# Designing a nanobody against a CBS domain protein

The target is a CBS domain-containing protein, and the sequence used here may be just one domain of it. The site centres on a helix and loop near its N-terminus, flanked by strands and other helices.

Target sequence: MTNNTTTTIVKDVMWTQVDIVNSKCTVQNALNDMQHKKTKMLLVDKSHVYDEYGVVLISDIASKVIAKDRALDRVNVYEIMNKPAISVHSNMDIRYCAKLLTNFNLSRCPVLDNGKIVGMVSLTSIVFNSLRIV

Starting nanobody: QWQLVESGGGLVQAGGSLRLSCTASGFTFSKNPMGWYRQTAGNEREWVALITDSGYTMYADSVKGRFTISRDNAKNTVYLQMNSLKPEDTAVYYCTALDQSDPDSPKTYWGQGTPVTVSS

Predicted structure:
Amino acid sequence: MTNNTTTTIVKDVMWTQVDIVNSKCTVQNALNDMQHKKTKMLLVDKSHVYDEYGVVLISDIASKVIAKDRALDRVNVYEIMNKPAISVHSNMDIRYCAKLLTNFNLSRCPVLDNGKIVGMVSLTSIVFNSLRIV
Amino acid sequence: QWQLVESGGGLVQAGGSLRLSCTASGFTFSKNPMGWYRQTAGNEREWVALITDSGYTMYADSVKGRFTISRDNAKNTVYLQMNSLKPEDTAVYYCTALDQSDPDSPKTYWGQGTPVTVSS
């Protein structure tokens, strides 16, 4: 049944299995321990109660480590992370999510509800969930 | 392949309770978030509740404190316990599953719906 009046929200198209790493681990160890490599994203855990999550995209590792001829085992995650992580809430209309990601030149971001990590959303998932079936 | 079958809907008086069930087949139930939407005549489908594979629950503001989502992975079943029902809760309730097989194309699958009528 086609629902032509239903707003699609982030929770309908989000991926819920994400990796969280300590800011002080090396990039090498973060990648070795990564369980969900296809997300192309690592969340960086808070270190204290007033801290914020960080994020490292696989593209950040490529641009900030590999492209600069740095060794993965000699760079810590906190040196290359983006902090605070730009995120969306799970109730956001995917049209606004796409606008937000585009405005920040991001392909994906964490989904946070009330400060809790609930998943990840990407432009790819938004686009493919917007395809009309003919 | 993916099938979601709702049951437990019906007619209930305001202030009463119902428990909806949704039995899933054709996928690895325990790895996918499950949820409920509802739709009243002439309106968009409205999200009601979600439960993740790890058991984390989320609720729409209109149902918080009255509805409880739960899952039984051994029975491939998700439940919605609806208490203190109001006439405004009258809707067709749809079970949903959020496909987590590919992070590039997560997708929500829908059941056929079970009608709930709350009389005054």

Both chains are numbered sequentially, without an antibody numbering scheme. Every structure and outcome here is predicted, and none is measured. Mutations are always in the nanobody, and each candidate is compared with the current lead, initially the starting design.

1. Problem: Y56 in CDR2 rests against target K116 and V118, while K107 in CDR3 grazes target D12 and N129. What does Y56→R + K107→R do? Solution: Predicted affinity falls sharply, and no reliable binding pose emerges. This pair alone cannot show which mutation is responsible.

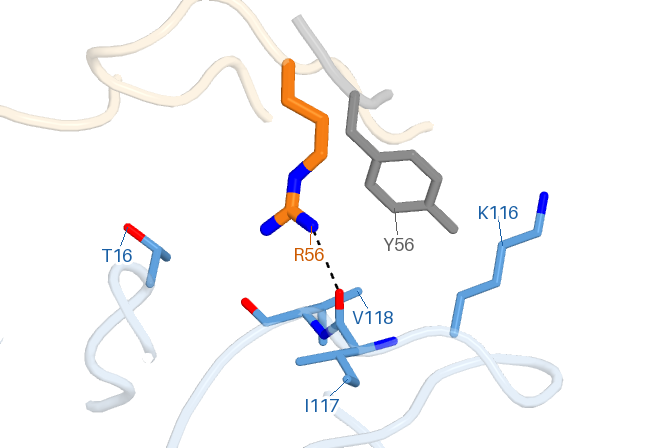
Y56→R beside target K116 and V118, with the old side chain gray, the new one orange and target residues blue. In every panel, a dashed line is a polar contact in that particular model; the text counts only contacts that most of the models share.

2. Problem: D102 in CDR3 only brushes target W15. How does the hydrophobic swap D102→I fare? Solution: It is far inferior by the score, and the nanobody cannot be placed with confidence. The aspartate's faint contact does not explain such a loss.

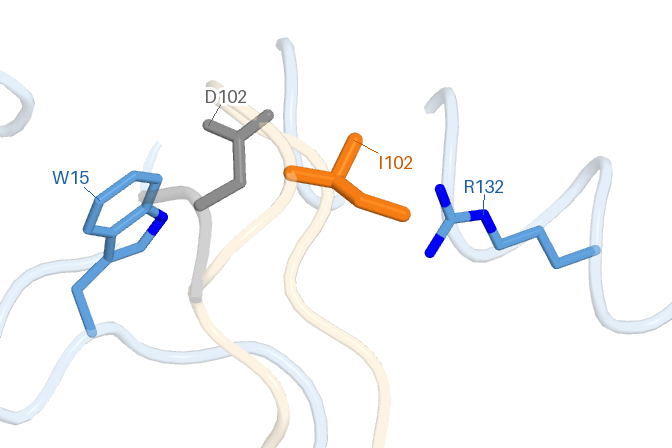
D102→I with target W15 and R132.

3. Problem: K31 in CDR1 skims target Q17, and D53 in CDR2 skims target T16 and Q17. What follows from K31→Y + D53→N? Solution: The modelled interface deteriorates badly, leaving no dependable pose. Each mutation removes a charge, but these light contacts reveal no clear cause.

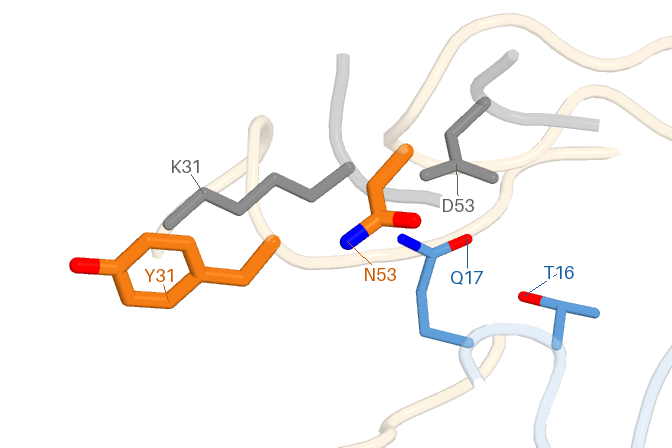
K31→Y + D53→N near target T16 and Q17.

4. Problem: P106 in CDR3 nestles among target V13, M14, W15 and S125, its backbone hydrogen-bonded to target N129, while D102 grazes target W15. What about D102→S + P106→E? Solution: Predicted affinity falls steeply, and the binding mode becomes uncertain. A charged glutamate plausibly suits the largely nonpolar patch poorly, although the serine may contribute.

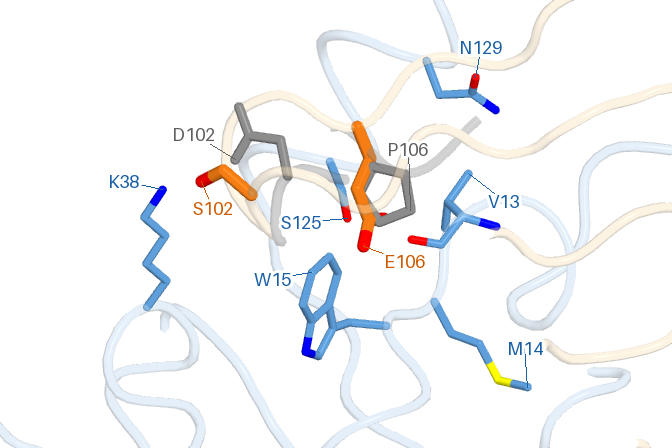
D102→S + P106→E with target V13, M14, W15 and S125.

5. Problem: What does Y56→R do alone, replacing the ring that lies against target K116 and V118? Solution: The candidate is far inferior by the score, with no trustworthy pose, so this mutation could account for the first result by itself. Arginine probably sacrifices aromatic packing while bringing positive charge near the target's lysine.

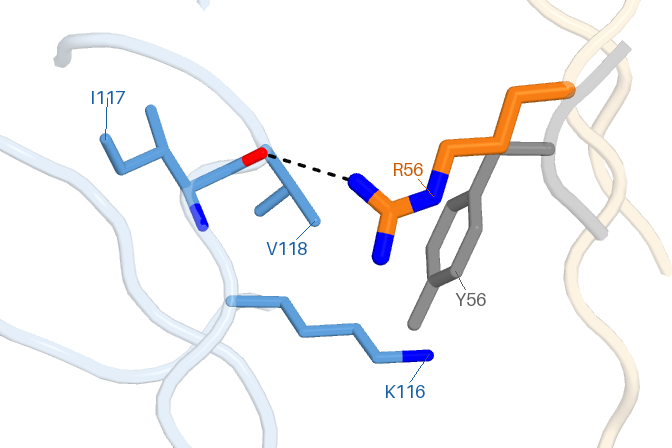
Y56→R beside target K116, I117 and V118.

6. Problem: P103 in CDR3 sits against target W15, K38 and T39. How does P103→V compare? Solution: The modelled interface improves, and this candidate becomes the current lead. Valine touches the same residues. Elsewhere, nanobody T108 gains a backbone-to-backbone hydrogen bond with target D12, while nanobody E44 loses its packing against target T5. Replacing the rigid proline may let the loop settle while preserving nonpolar contact.

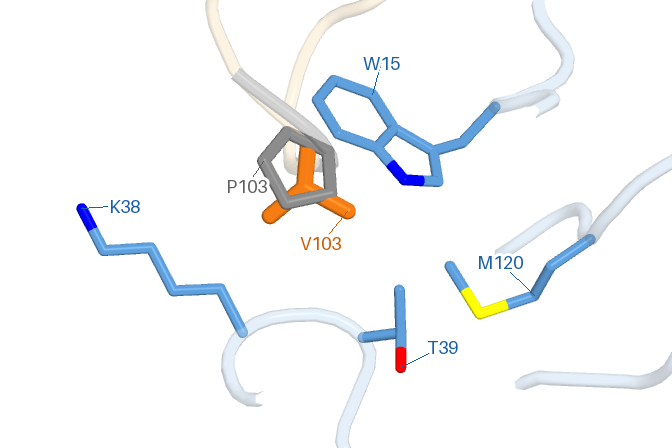
P103→V against target W15, K38 and T39.

7. Problem: P106 contacts target V13, M14, W15, S125 and N129. What happens with the aromatic substitution P106→Y? Solution: Predicted affinity falls a long way, and no convincing complex is found. Tyrosine is probably too large for the space that proline occupies.

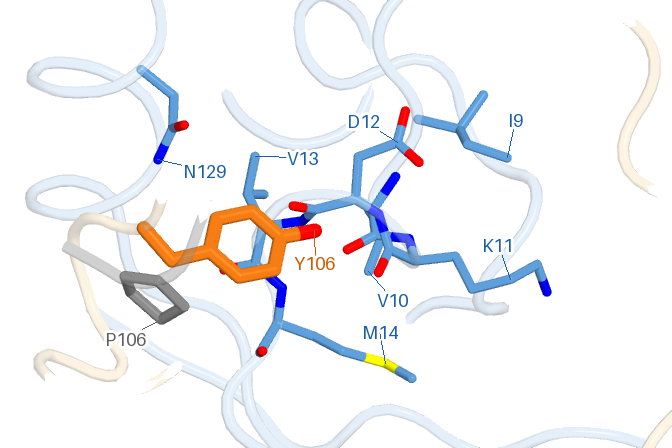
P106→Y overlaid on the earlier pose, near target V13, M14 and N129.

8. Problem: T52 in CDR2 has no consistent target contact, and K107 lightly touches target D12 and N129. What comes of T52→L + K107→R? Solution: Predicted affinity rises greatly, and both mutations join V103 in the current lead. L52 now packs against target V118, which nanobody M58 releases, and nanobody Y56 gains a hydrogen bond to target D113. R107 remains as peripheral as the lysine was. The new hydrophobic contact is a plausible explanation, but neither mutation is tested alone.

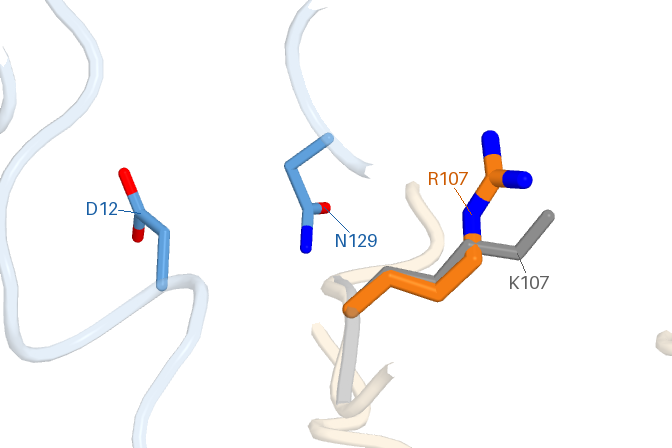
K107→R near target D12 and N129.

9. Problem: P33 in CDR1 leans on target T16, and P106 occupies the patch around target V13, M14 and W15. How does P33→T + P106→F perform? Solution: The modelled interface deteriorates severely, with no credible pose. Phenylalanine may crowd the patch, as suspected for tyrosine, though the effect of threonine cannot be separated out.

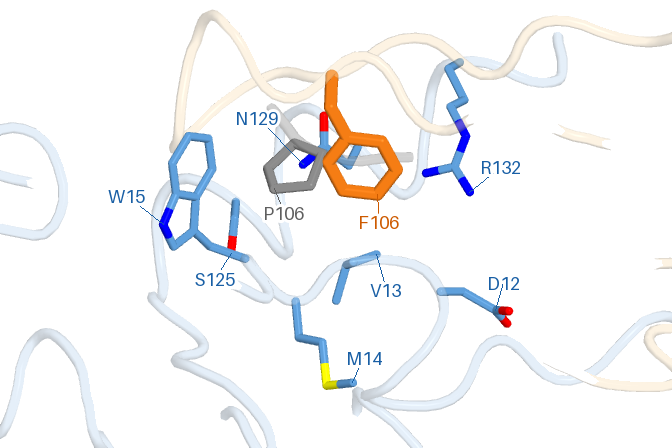
P106→F among target V13, M14, W15, S125 and N129.

10. Problem: M58 in CDR2 lies against target K11 and D113, which carry opposite charges. What is the effect of M58→D? Solution: The candidate is inferior by the score. The new aspartate sits close to target D113, and nanobody Y56 loses its hydrogen bond to that residue. Repulsion between the acids likely outweighs a new contact between nanobody L52 and target T16.

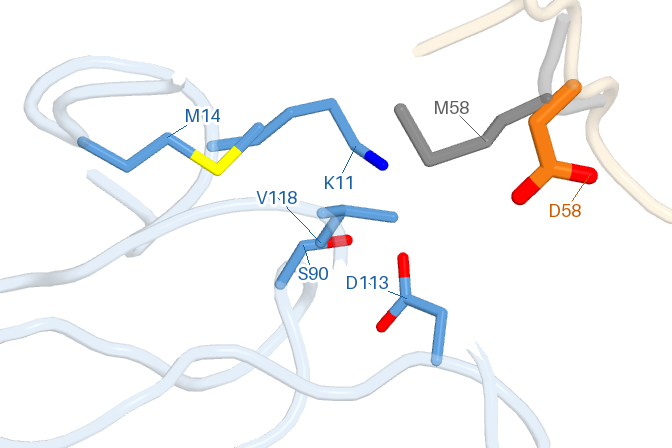
M58→D with target K11, D113 and V118.

11. Problem: Q100 in CDR3 hydrogen-bonds to the target backbone at M14 and T16 and to the T16 side chain, while packing against target W15 and T16. What does Q100→W bring? Solution: Predicted affinity falls heavily, and the nanobody's placement is unresolved. The bulky indole presumably cannot reproduce the bonds of glutamine's amide, which both donates and accepts.

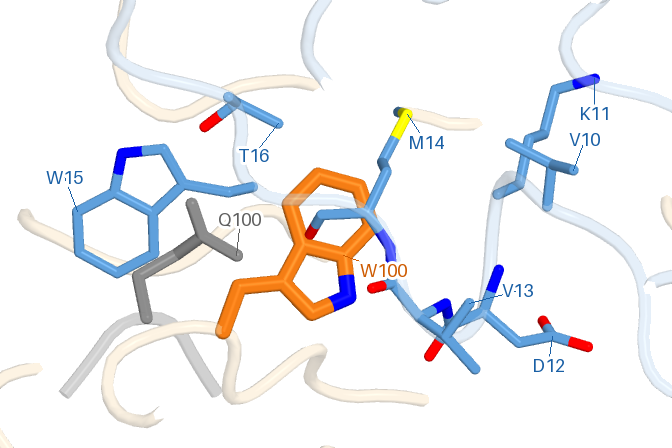
Q100→W overlaid on the earlier pose, beside target M14, W15 and T16.

12. Problem: T108 in CDR3 packs against target D12 and hydrogen-bonds to its backbone. How does T108→R fare beside this acid? Solution: It proves far inferior by the score. Arginine forms a salt bridge with target D12 and bonds to the backbone of target K11, and nanobody L52 reaches target T16. However, nanobody L98 and Q100 lose contacts with target M14, and nanobody D104 loses its backbone bond to target S125. The long side chain seems to gain its charge pair by disturbing the rest of CDR3.

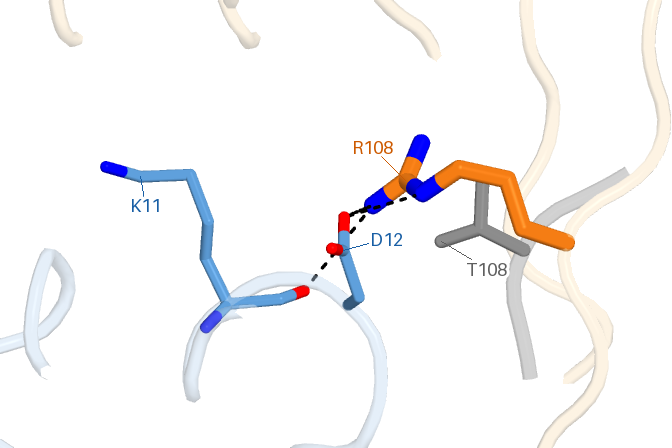
T108→R beside target K11 and D12.

13. Problem: P106 covers target V13, M14, W15 and S125 and bonds to target N129, while R107 skims target D12 and N129. Where does P106→I + R107→K leave the design? Solution: Predicted affinity falls. Isoleucine keeps the packing partners but lacks the N129 bond, and lysine still makes only light contact. Backbone-to-backbone bonds from nanobody D104 and T108 to target S125 and D12 also disappear. Proline may therefore shape the loop as well as fill space, though the lysine could share the blame.

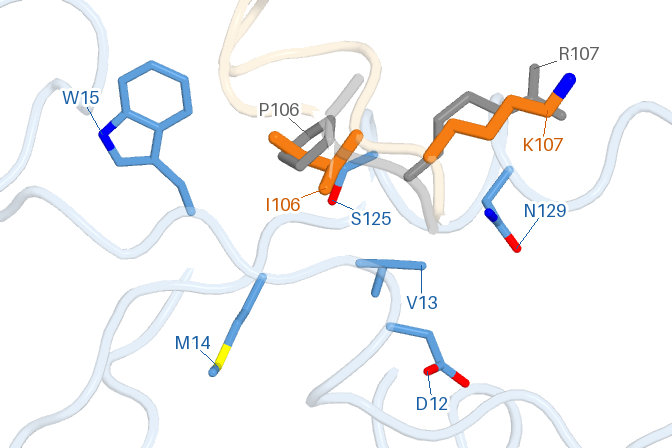
P106→I + R107→K with target D12, V13, W15 and N129.

14. Problem: L52 rests on target V118, and R107 brushes target D12 and N129. What results from L52→D + R107→G? Solution: The modelled interface deteriorates greatly. Aspartate finds no stable partner, and glycine makes only glancing contacts. Nanobody D99, S105 and Y109 newly engage target R132, but hydrogen bonds to target D113, S125 and N129 are lost. Missing hydrophobic packing and a more flexible CDR3 could both contribute.

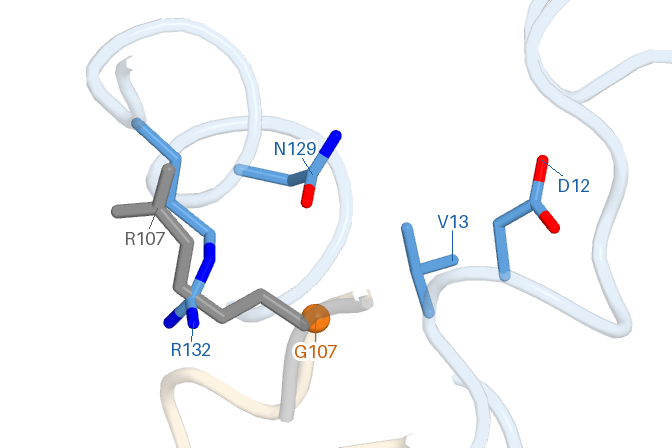
R107→G near target D12, V13, N129 and R132.

15. Problem: L98 in CDR3 presses against target D12 and M14. What happens with L98→R? Solution: Predicted affinity falls substantially. Arginine still touches target D12 and hydrogen-bonds to the target backbone at K11, D12 and M14. Yet nanobody Q100 loses its bond to target M14, and nanobody P106 comes away from target M14 and W15. The arginine appears to compete with neighbours that already fit.

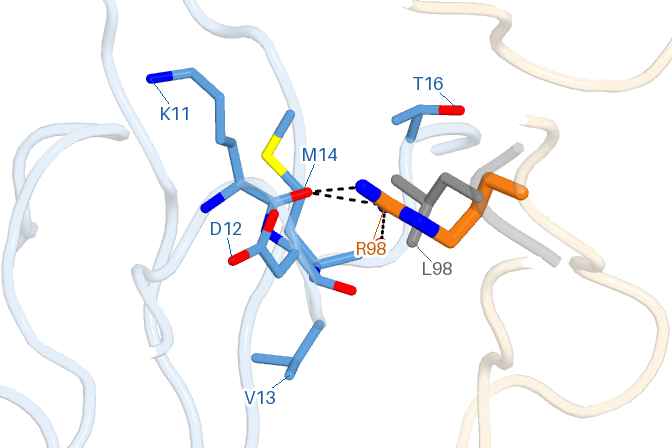
L98→R beside target K11, D12 and M14.

16. Problem: With L52 against target V118 and R107 at the fringe of target D12 and N129, how does L52→K + R107→K compare? Solution: This candidate is far inferior by the score and has no well-defined pose. Earlier leads accommodate K107, so suspicion falls on placing a charge at position 52, next to the target's nonpolar valine.

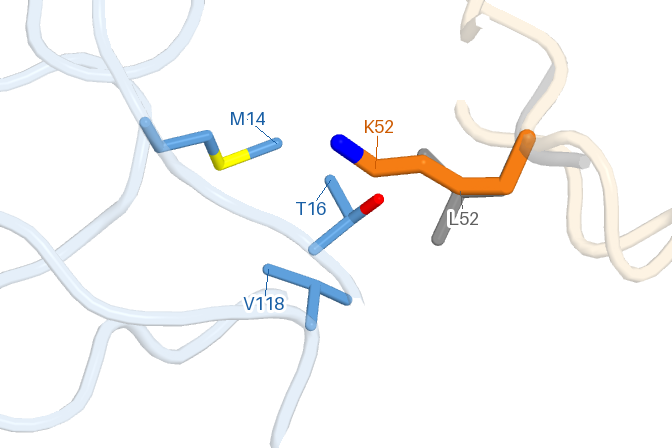
L52→K overlaid on the earlier pose, near target M14, T16 and V118.

17. Problem: What does P106→R do where proline meets target V13, M14, W15, S125 and N129? Solution: The modelled interface deteriorates sharply. Of those partners, arginine retains only V13. Nanobody L52 picks up target T16, but nanobody D104 and T108 lose their backbone-to-backbone bonds with the target. A long, charged side chain probably preserves neither the snug fit nor the loop's shape.

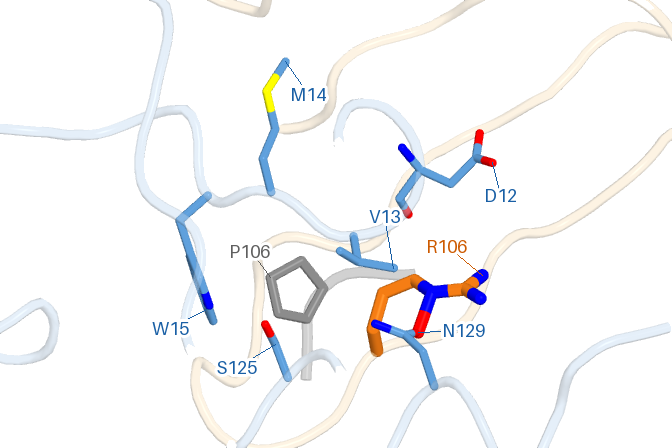
P106→R with target V13, M14, W15, S125 and N129.

The best design overall is candidate 8, which carries T52→L + P103→V + K107→R. It is far superior to the start by the score, and its interface is predicted with confidence.

Final nanobody: QWQLVESGGGLVQAGGSLRLSCTASGFTFSKNPMGWYRQTAGNEREWVALILDSGYTMYADSVKGRFTISRDNAKNTVYLQMNSLKPEDTAVYYCTALDQSDVDSPRTYWGQGTPVTVSS

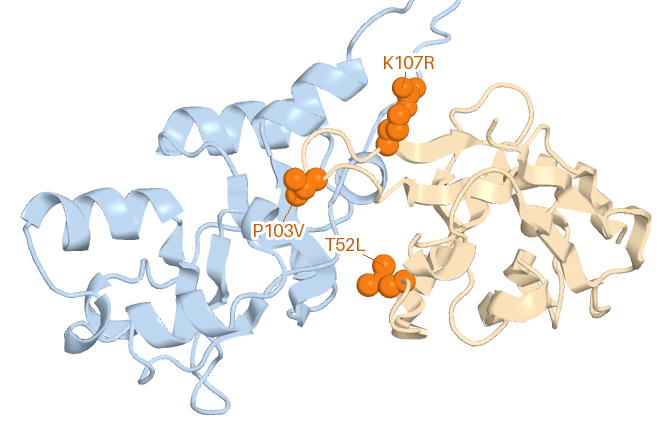
The final complex, with the target pale blue, the nanobody pale orange and its mutated side chains as orange spheres.

What does this target want from a binder? The predictions favor a CDR3 that follows the target closely from D12 to T16. On the nanobody, that means nonpolar leucine at 98, a hydrogen-bonding glutamine at 100, valine over proline at 103, a compact proline at 106 and a small, polar threonine at 108. D102 is also worth keeping, for reasons the contacts leave unclear.

In CDR2, they favor hydrophobic L52 against target V118, at least when paired with R107 in CDR3. Aromatic Y56 meets target D113, K116 and V118, and uncharged M58 suits the space by target K11 and D113. The nanobody's framework adds Y37, E44 and W47 against target D12, T7 and K11, though these positions go untested.

The predictions argue against charges at nanobody positions 52, 56 and 58, large rings at 100 and 106, and arginine at 98, 106 and 108. On this surface, they favor preserving the existing packing and backbone hydrogen bonds over adding a salt bridge at their expense.